The target is the bacterial cold shock-like protein CspB: MQGPTEITFKDVTKTPELEDLINGKIAKLEKICPQMISCRVMVECPQKHPDTGNPHRVRIDVTVPPSQEIVAKQSASEGDMHTPLETVINNTFKAAEKQLKKLSEKEKGQVKIHPEQQVMGIVTKIFADEDYGFIRTVDTGDDVYFHKNSVLHDDYDRLNVGTGVRFVVHMGEKGPQASSVEIEYQPKPGNIA

The starting design is a 63-residue minibinder: SPEIPLTMRQTRNLRKIAREAFGLYSRADIRQMVKDRKELVKTNRAMAAFHRVNIEVAKELLQ

The predicted pose of the binder on its target:
Amino acid sequence: MQGPTEITFKDVTKTPELEDLINGKIAKLEKICPQMISCRVMVECPQKHPDTGNPHRVRIDVTVPPSQEIVAKQSASEGDMHTPLETVINNTFKAAEKQLKKLSEKEKGQVKIHPEQQVMGIVTKIFADEDYGFIRTVDTGDDVYFHKNSVLHDDYDRLNVGTGVRFVVHMGEKGPQASSVEIEYQPKPGNIA
Amino acid sequence: SPEIPLTMRQTRNLRKIAREAFGLYSRADIRQMVKDRKELVKTNRAMAAFHRVNIEVAKELLQ
């Protein structure tokens, strides 16, 4: 199962300190390139040179839509066999940052406001007697209010906690509100007991 | 229509939301969700990523 973030250690002792360092660097990449789909980090120490020490290698693979893959690799050369692992990690992430910044700047030159942007979420609350509810959006993880009249196809009465939906978010007087709510997957018909 | 990708942030959020929501359902209902969504991955390419993440969470709850 491929998750969005994967850190792999091969012939290197995994420590909480290393994981925290790498996760912090991944978070920085994500801020530079919020559209990235996945980030995989491989940290290894090939043991081919017993006389010269244990050179480290770090590889970072970032997948960015529409099907681009950014690869950054760094390894200690034989002349740098004493380079600390943290230095190799930092250098590899700097290389990845540089590539992603170039990609991000290219997109800024092309970015336009999209007048209608559908988002996805899951219904988390229904207040049927009061004709409203909440959808938790994947974009923020926050609940977004919707009224029964914002549900397409008169489907409000079919909604349950757990219903998958697509919708549009608008800023209302009291904060974000969902409109054009459409069922993507209904786990049970109308929450029938 | 081409598949709509989910960002890393969207995937993390979806997994958390789905785990909480699907945890309210019986194991039989969760198994039915997996079955239904596997078919939707095949027939609704645009939403395939959304369904795949929901399937992953459902399977984790069934373990």
């Amino acid at each position: 199962m491929q998750g969005p973030t994967e850190i792999t250690f091969k012939d290197v002792t995994k420590t909480p300190e290393l994981e925290d360092l790498i996760n912090g660097k991944i978070a920085k990449l994500e801020k530079i390139c919020p559209q990235m789909i996945s980030c995989r980090v491989m940290v290894e120490c090939p043991q081919k040179h017993p006389d010269t020490g244990n050179p480290h290698r770090v590889r970072i693979d970032v997948t960015v839509p529409p099907s681009q893959e950014i690869v950054a690799k760094q390894s200690a050369s034989e002349g740098d066999m004493h380079t600390p692992l943290e230095t190799v990690i930092n250098n590899t992430f700097k290389a990845a940052e540089k590539q992603l910044k170039k990609l991000s700047e290219k997109e800024k030159g092309q970015v336009k406001i999209h007048p209608e942007q559908q988002v996805m979420g899951i219904v988390t609350k229904i207040f049927a007697d009061e004709d409203y509810g909440f959808i938790r959006t994947v974009d923020t993880g926050d609940d977004v209010y919707f009224h029964k009249n914002s549900v397409l196809h008169d489907d409000y009465d079919r909604l349950n906690v757990g219903t998958g939906v697509r919708f549009v978010v608008h800023m209302g007087e009291k904060g974000p509100q969902a409109s054009s709510v459409e069922i993507e997957y209904q786990p049970k018909p109308g929450n029938i007991a | 229509s081409p598949e709509i990708p989910l960002t890393m942030r969207q995937t993390r959020n979806l997994r958390k939301i789905a785990r909480e929501a699907f945890g309210l359902y019986s194991r039989a209902d969760i198994r039915q969700m997996v079955k239904d969504r596997k078919e939707l991955v095949k027939t609704n390419r645009a939403m395939a990523a959304f369904h795949r993440v929901n399937i992953e969470v459902a399977k984790e709850l069934l373990q």

The binder's three helices and their loops meet a surface of target strands and loops that includes M120, I122, R136, V138, E184 and Y185. Its N-terminal end also reaches a second patch, around target E30 and M36. Every structure and binding effect here is computed, and none is measured. All mutations are in the binder, and each variant is built on and compared with the incumbent, the best design so far.

Problem 1. Binder L6 rests on target M120, while Y25 hydrogen-bonds to the backbone of target V161 and lies against P187. Is the L6M/Y25L variant predicted to bind worse?

Solution. Yes, worse. M6 makes only glancing contacts, L25 has no stable partner, and binder M33 leaves target P187. Leucine lacks tyrosine's ring and hydroxyl, a plausible cause, although L6M may contribute.

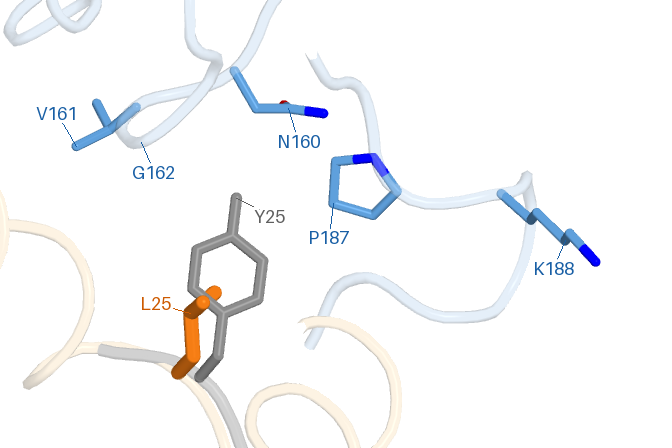
Y25L is shown with the old side chain gray, the new one orange, and target residues including V161 and P187 blue. In every panel, a dashed line is a polar contact in that particular model; a bond that most other predictions lack is treated as absent in the text.

Problem 2. Binder A21 grazes target I122 and G162, and R37 leans on target Y185. How does A21Q/R37A stack up against the incumbent on predicted binding?

Solution. Far behind it. Q21 reaches target I122 and T124, and A37 still touches target Y185, but binder D36 loses its hydrogen bond and packing there. A poorer hold on that tyrosine may outweigh the added contacts.

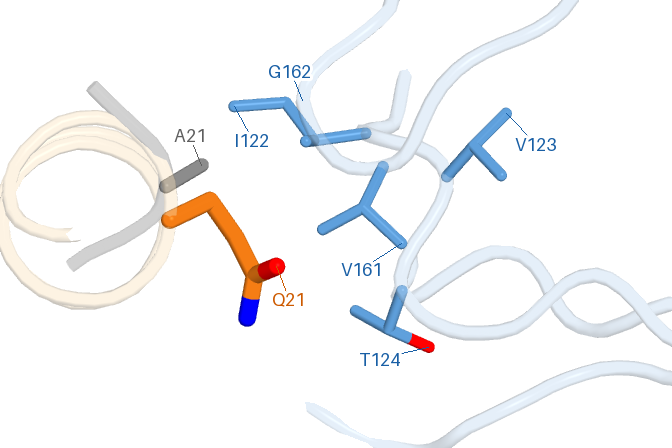
A21Q is shown with target I122, T124 and G162.

Problem 3. Binder L14 sits against target I122 and V138, and N44 hydrogen-bonds to target E184. Is the computed effect of L14I/N44I on affinity positive, negative or null?

Solution. Strongly negative. The variant cannot be placed reliably, so its contacts are unknown. Isoleucine may fit poorly at 14, and its side chain cannot hydrogen-bond at 44.

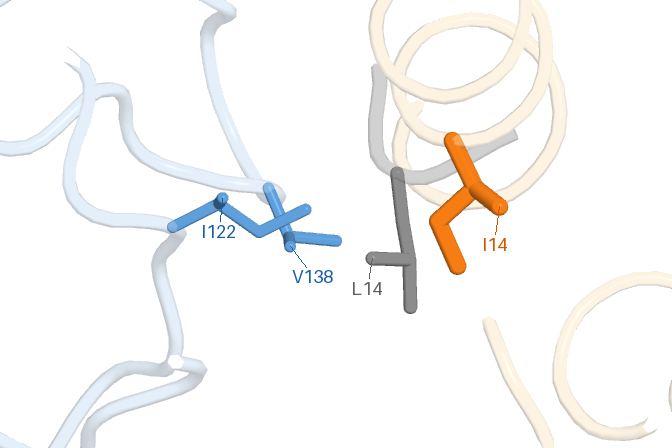
L14I is shown with target I122 and V138.

Problem 4. Binder Q10 touches target V138 and hydrogen-bonds to D139, A21 skims target I122 and G162, and H51 meets target E184. Would Q10E/A21Y/H51L be expected to lose grip?

Solution. Yes, its predicted grip loosens. E10 puts a negative charge beside target D139, and L51 shifts to target Y185. Y21 settles on target V161 and G162, while binder Y25 loses its hold. Repulsion and displacement of Y25 are both plausible costs.

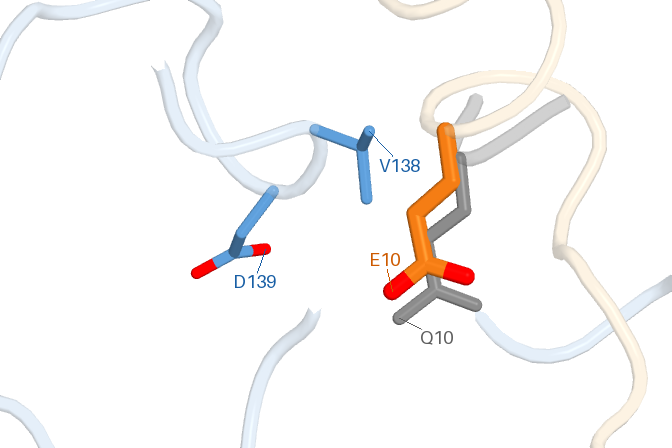
Q10E is shown with target V138 and D139.

Problem 5. Binder N13 hydrogen-bonds to the backbone of target V138 and touches G141, and R37 contacts target Y185. Does N13L/R37F disrupt the modelled association?

Solution. No, it is essentially unaffected, and the starting design remains the incumbent. L13 lies along target V138, T140 and G141, and F37 against target Y185. Nonpolar packing may offset the hydrogen bonds lost from binder N13 and D36.

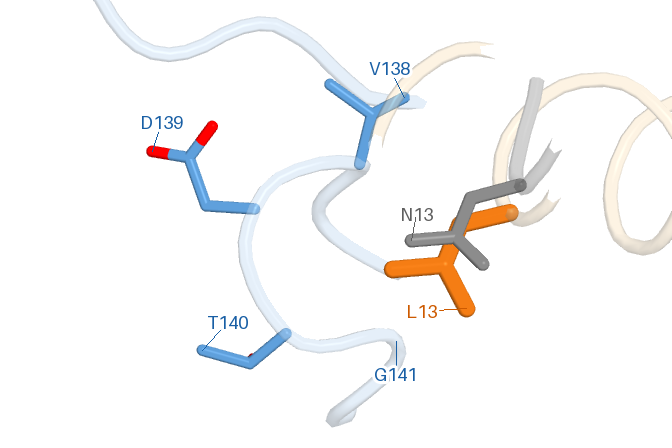
N13L is shown with target V138 through G141.

Problem 6. Binder T7 touches target Q35. Binder M8 nestles among target P4, E30 and M36 through C39, pairing backbones with M36, while binder A58 has no lasting contact. Is T7S/M8K/A58L expected to enhance or reduce affinity?

Solution. It is expected to enhance it, and becomes the incumbent. None of the new residues holds the target steadily, but binder F22 now touches target G162, and R37 hydrogen-bonds to that glycine's backbone. Charged lysine probably suits methionine's niche poorly, and releasing the second patch may let the binder sit better on the main surface. The individual contributions are unresolved.

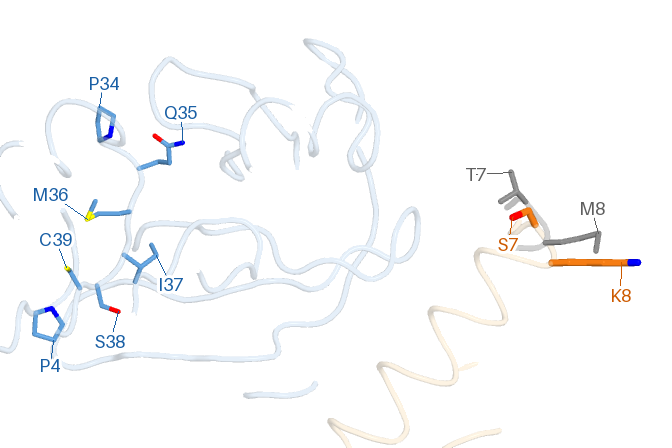
M8K and T7S are shown with target P4 and P34 through C39.

Problem 7. Binder L14 spans target I122 and V138, and M47 contacts target M120, R166 and E184. Is L14V/M47Y predicted to bind worse?

Solution. Yes, far worse. Y47 keeps the same neighbours, but V14 no longer reaches target I122, and binder R37 loses its bond to target G162. Valine may be too short, tyrosine too bulky, or both.

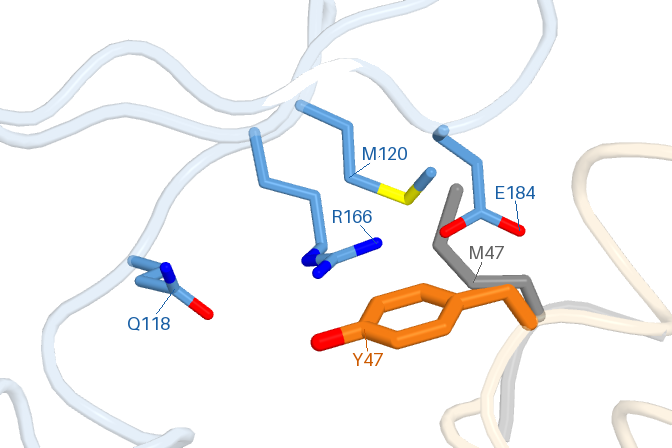
M47Y is shown with target M120, R166 and E184, the old binder overlaid on the new pose.

Problem 8. Binder L6 now only brushes target M120, I17 lies on target I122 and R136, and Y25 touches target V161 and bonds to its backbone. How does L6W/I17L/Y25K compare with the incumbent on modelled binding?

Solution. Far behind it. No dependable bound arrangement emerges, so contacts cannot explain the result. Losing Y25 again is one suspect.

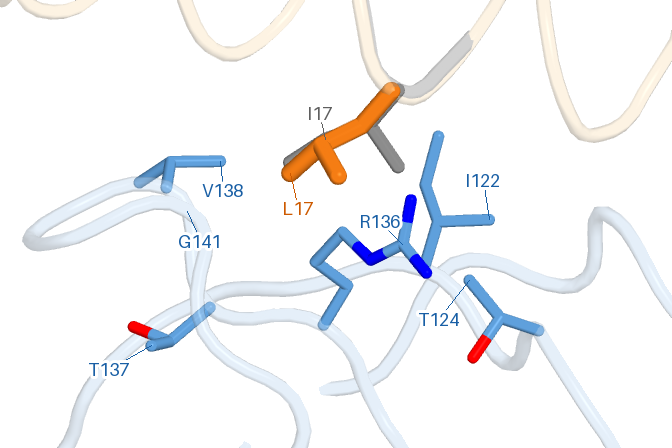
I17L is shown with target I122, R136 and V138, the variant overlaid on the earlier pose.

Problem 9. In the incumbent, D36 has no stable partner, and R37 hydrogen-bonds to the backbone of target G162. Is the predicted effect of D36E/R37L on affinity positive, negative or null?

Solution. Positive, and this variant becomes the incumbent. Binder E36, L37 and M33 gather on target Y185, with E36 hydrogen-bonding to it, and Y25 regains target P187. Glutamate's longer reach and leucine's nonpolar surface plausibly suit the tyrosine's hydroxyl and ring.

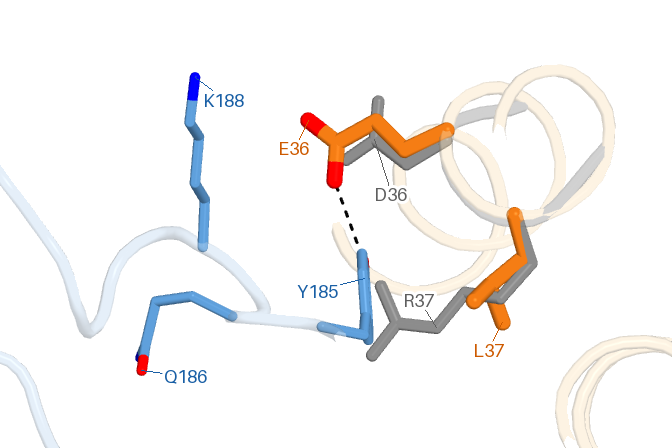
D36E and R37L are shown with target Y185, Q186 and K188, the old binder overlaid on the new pose.

Problem 10. Binder N13 bonds to the backbone of target V138, A18 grazes target I122, and F22 covers target G162. Would N13Y/A18M/F22V be expected to lose grip?

Solution. No, its predicted grip stays about the same, and the incumbent stands. Y13 trades the hydrogen bond for packing along target V138 through G141, M18 reaches target I122, and V22 only skims target V161 and G162. Gains and losses may cancel.

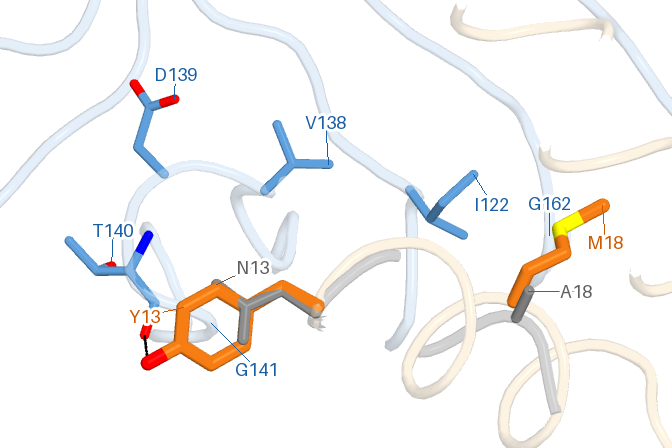
N13Y and A18M are shown with target I122 and V138 through G141.

Problem 11. Binder R9 hydrogen-bonds to the backbone of target D139, and I17 rests on target I122 and R136. Does R9A/I17M disrupt the computed association?

Solution. No, it is about unchanged, and neither mutation is kept. A9 loses the bond, while M17 retains isoleucine's partners and adds target V138. Binder L24 and D29 gain hydrogen bonds to the target's C-terminal backbone. The R9 bond seems dispensable or compensated.

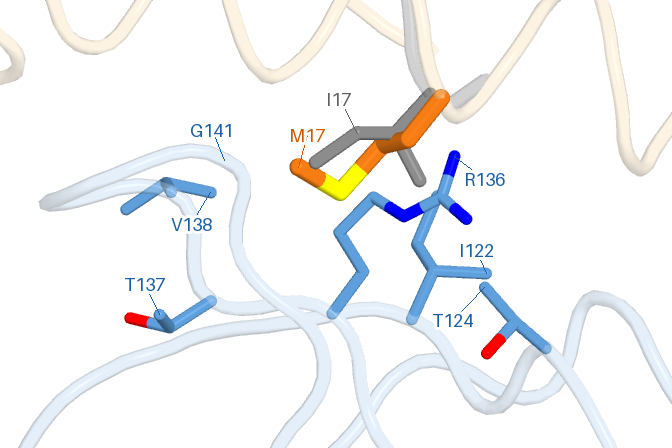
I17M is shown with target I122, R136 and V138.

Problem 12. Binder T11 has no steady partner, E36 touches and hydrogen-bonds to target Y185, and H51 meets target E184. Is T11V/E36D/H51F expected to enhance or reduce affinity?

Solution. It is expected to do neither, so the incumbent stays. V11 remains unengaged, F51 keeps target E184, and the shorter D36 merely brushes target Y185 and K188. This hints that L37 matters more than E36, unless the accompanying mutations mask a loss.

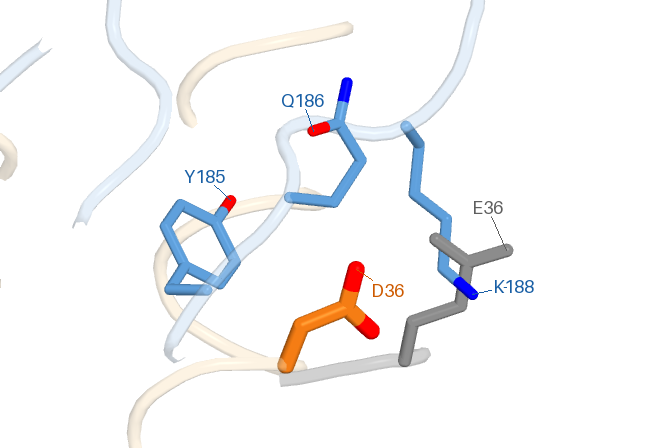
E36D is shown with target Y185, Q186 and K188.

Problem 13. Neither binder K8 nor I30 touches the target consistently. Is K8M/I30M predicted to bind worse?

Solution. Yes, far worse. M8 returns to its niche around target M36, and binder P5 and S7 rejoin that patch, while M30 stays unengaged. This supports the inference that engaging the second patch is costly despite the added contacts, though I30M could also disturb the binder itself.

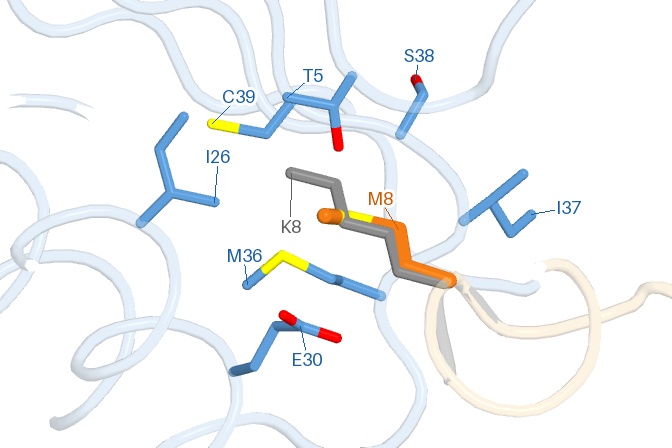
K8M is shown with target E30 and M36 through C39, the old binder overlaid on the new pose.

Problem 14. Binder L6 skims target M120, L14 bridges target I122 and V138, and M47 lies against target M120, R166 and E184. How does L6I/L14I/M47A stack up on predicted binding?

Solution. Behind the incumbent. I6 has no stable contact, I14 misses target I122, and A47 hardly reaches methionine's partners. Both β-branched replacements at 14 have now lost target I122, suggesting that leucine's shape matters, though shortening M47 may cost too.

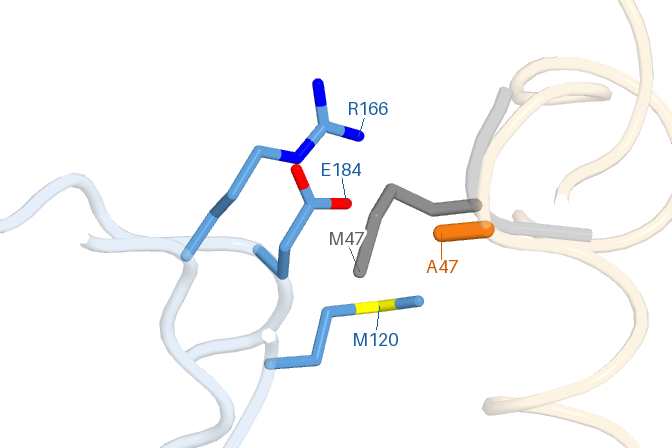
M47A is shown with target M120, R166 and E184.

Problem 15. Binder A18 lightly touches target I122, and Y25 bonds to the backbone of target V161 while resting on P187. Would A18D/Y25V be expected to lose grip?

Solution. Yes, its predicted grip loosens greatly. V25 holds nothing steadily, D18 sits near target I122, and binder L14 loses that residue. A charge beside a nonpolar surface and the missing tyrosine are both likely penalties.

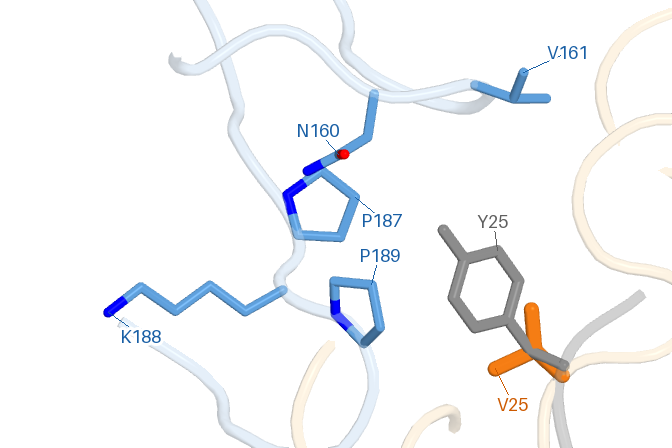
Y25V is shown with target V161, P187 and P189.

Problem 16. Binder R9 bonds to the backbone of target D139, and R31 has no lasting target contact. Does R9K/R31K disrupt the modelled association?

Solution. No, it is about the same, and the incumbent is retained. K9 only grazes target V138 and D139, and K31 stays unengaged. Again the R9 bond appears to contribute little.

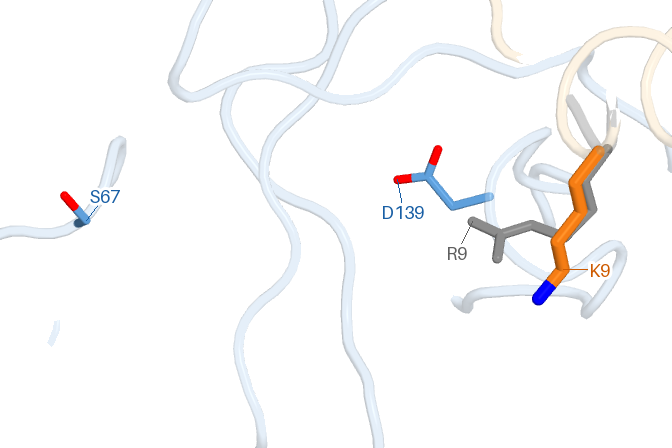
R9K is shown with target S67 and D139.

The best design is the variant from Problem 9, carrying T7S, M8K, D36E, R37L and A58L. It is predicted to bind far better than the start, with a confidently modelled interface.

Its sequence is: SPEIPLSKRQTRNLRKIAREAFGLYSRADIRQMVKELKELVKTNRAMAAFHRVNIEVLKELLQ

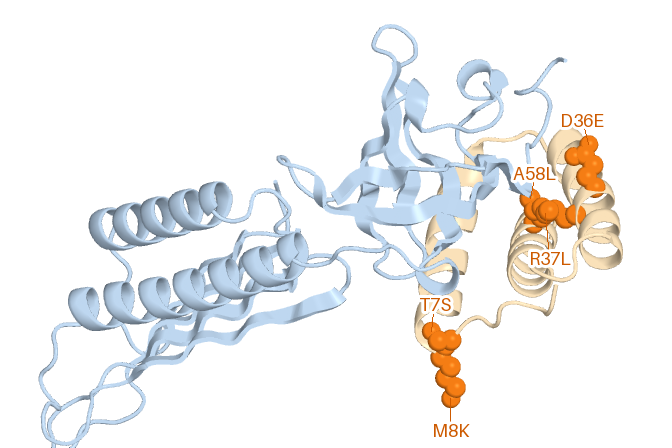
The final complex is shown with the target pale blue, the binder pale orange, and side chains that differ from the start as orange spheres.

Because mutations come in groups, the preferences at single positions are inferences. The predictions favor nonpolar cover for target I122 and V138, with leucine at binder position 14 and isoleucine or methionine at 17. They favor tyrosine at 25, linking target V161 and P187, and methionine at 47, which joins binder F50 on target M120. Around target Y185 they favor nonpolar M33, L37 and L40, with E36 offering an apparently optional hydrogen bond. The best design also keeps polar Q10, E20 and N44 opposite target D139, R136 and E184, respectively, while binder positions 9 and 13 appear tolerant.

The predictions argue against acidic side chains at binder positions 10 and 18, β-branching at 14, larger residues at 21, replacing Y25, and a methionine at 8 that draws the binder onto the second patch.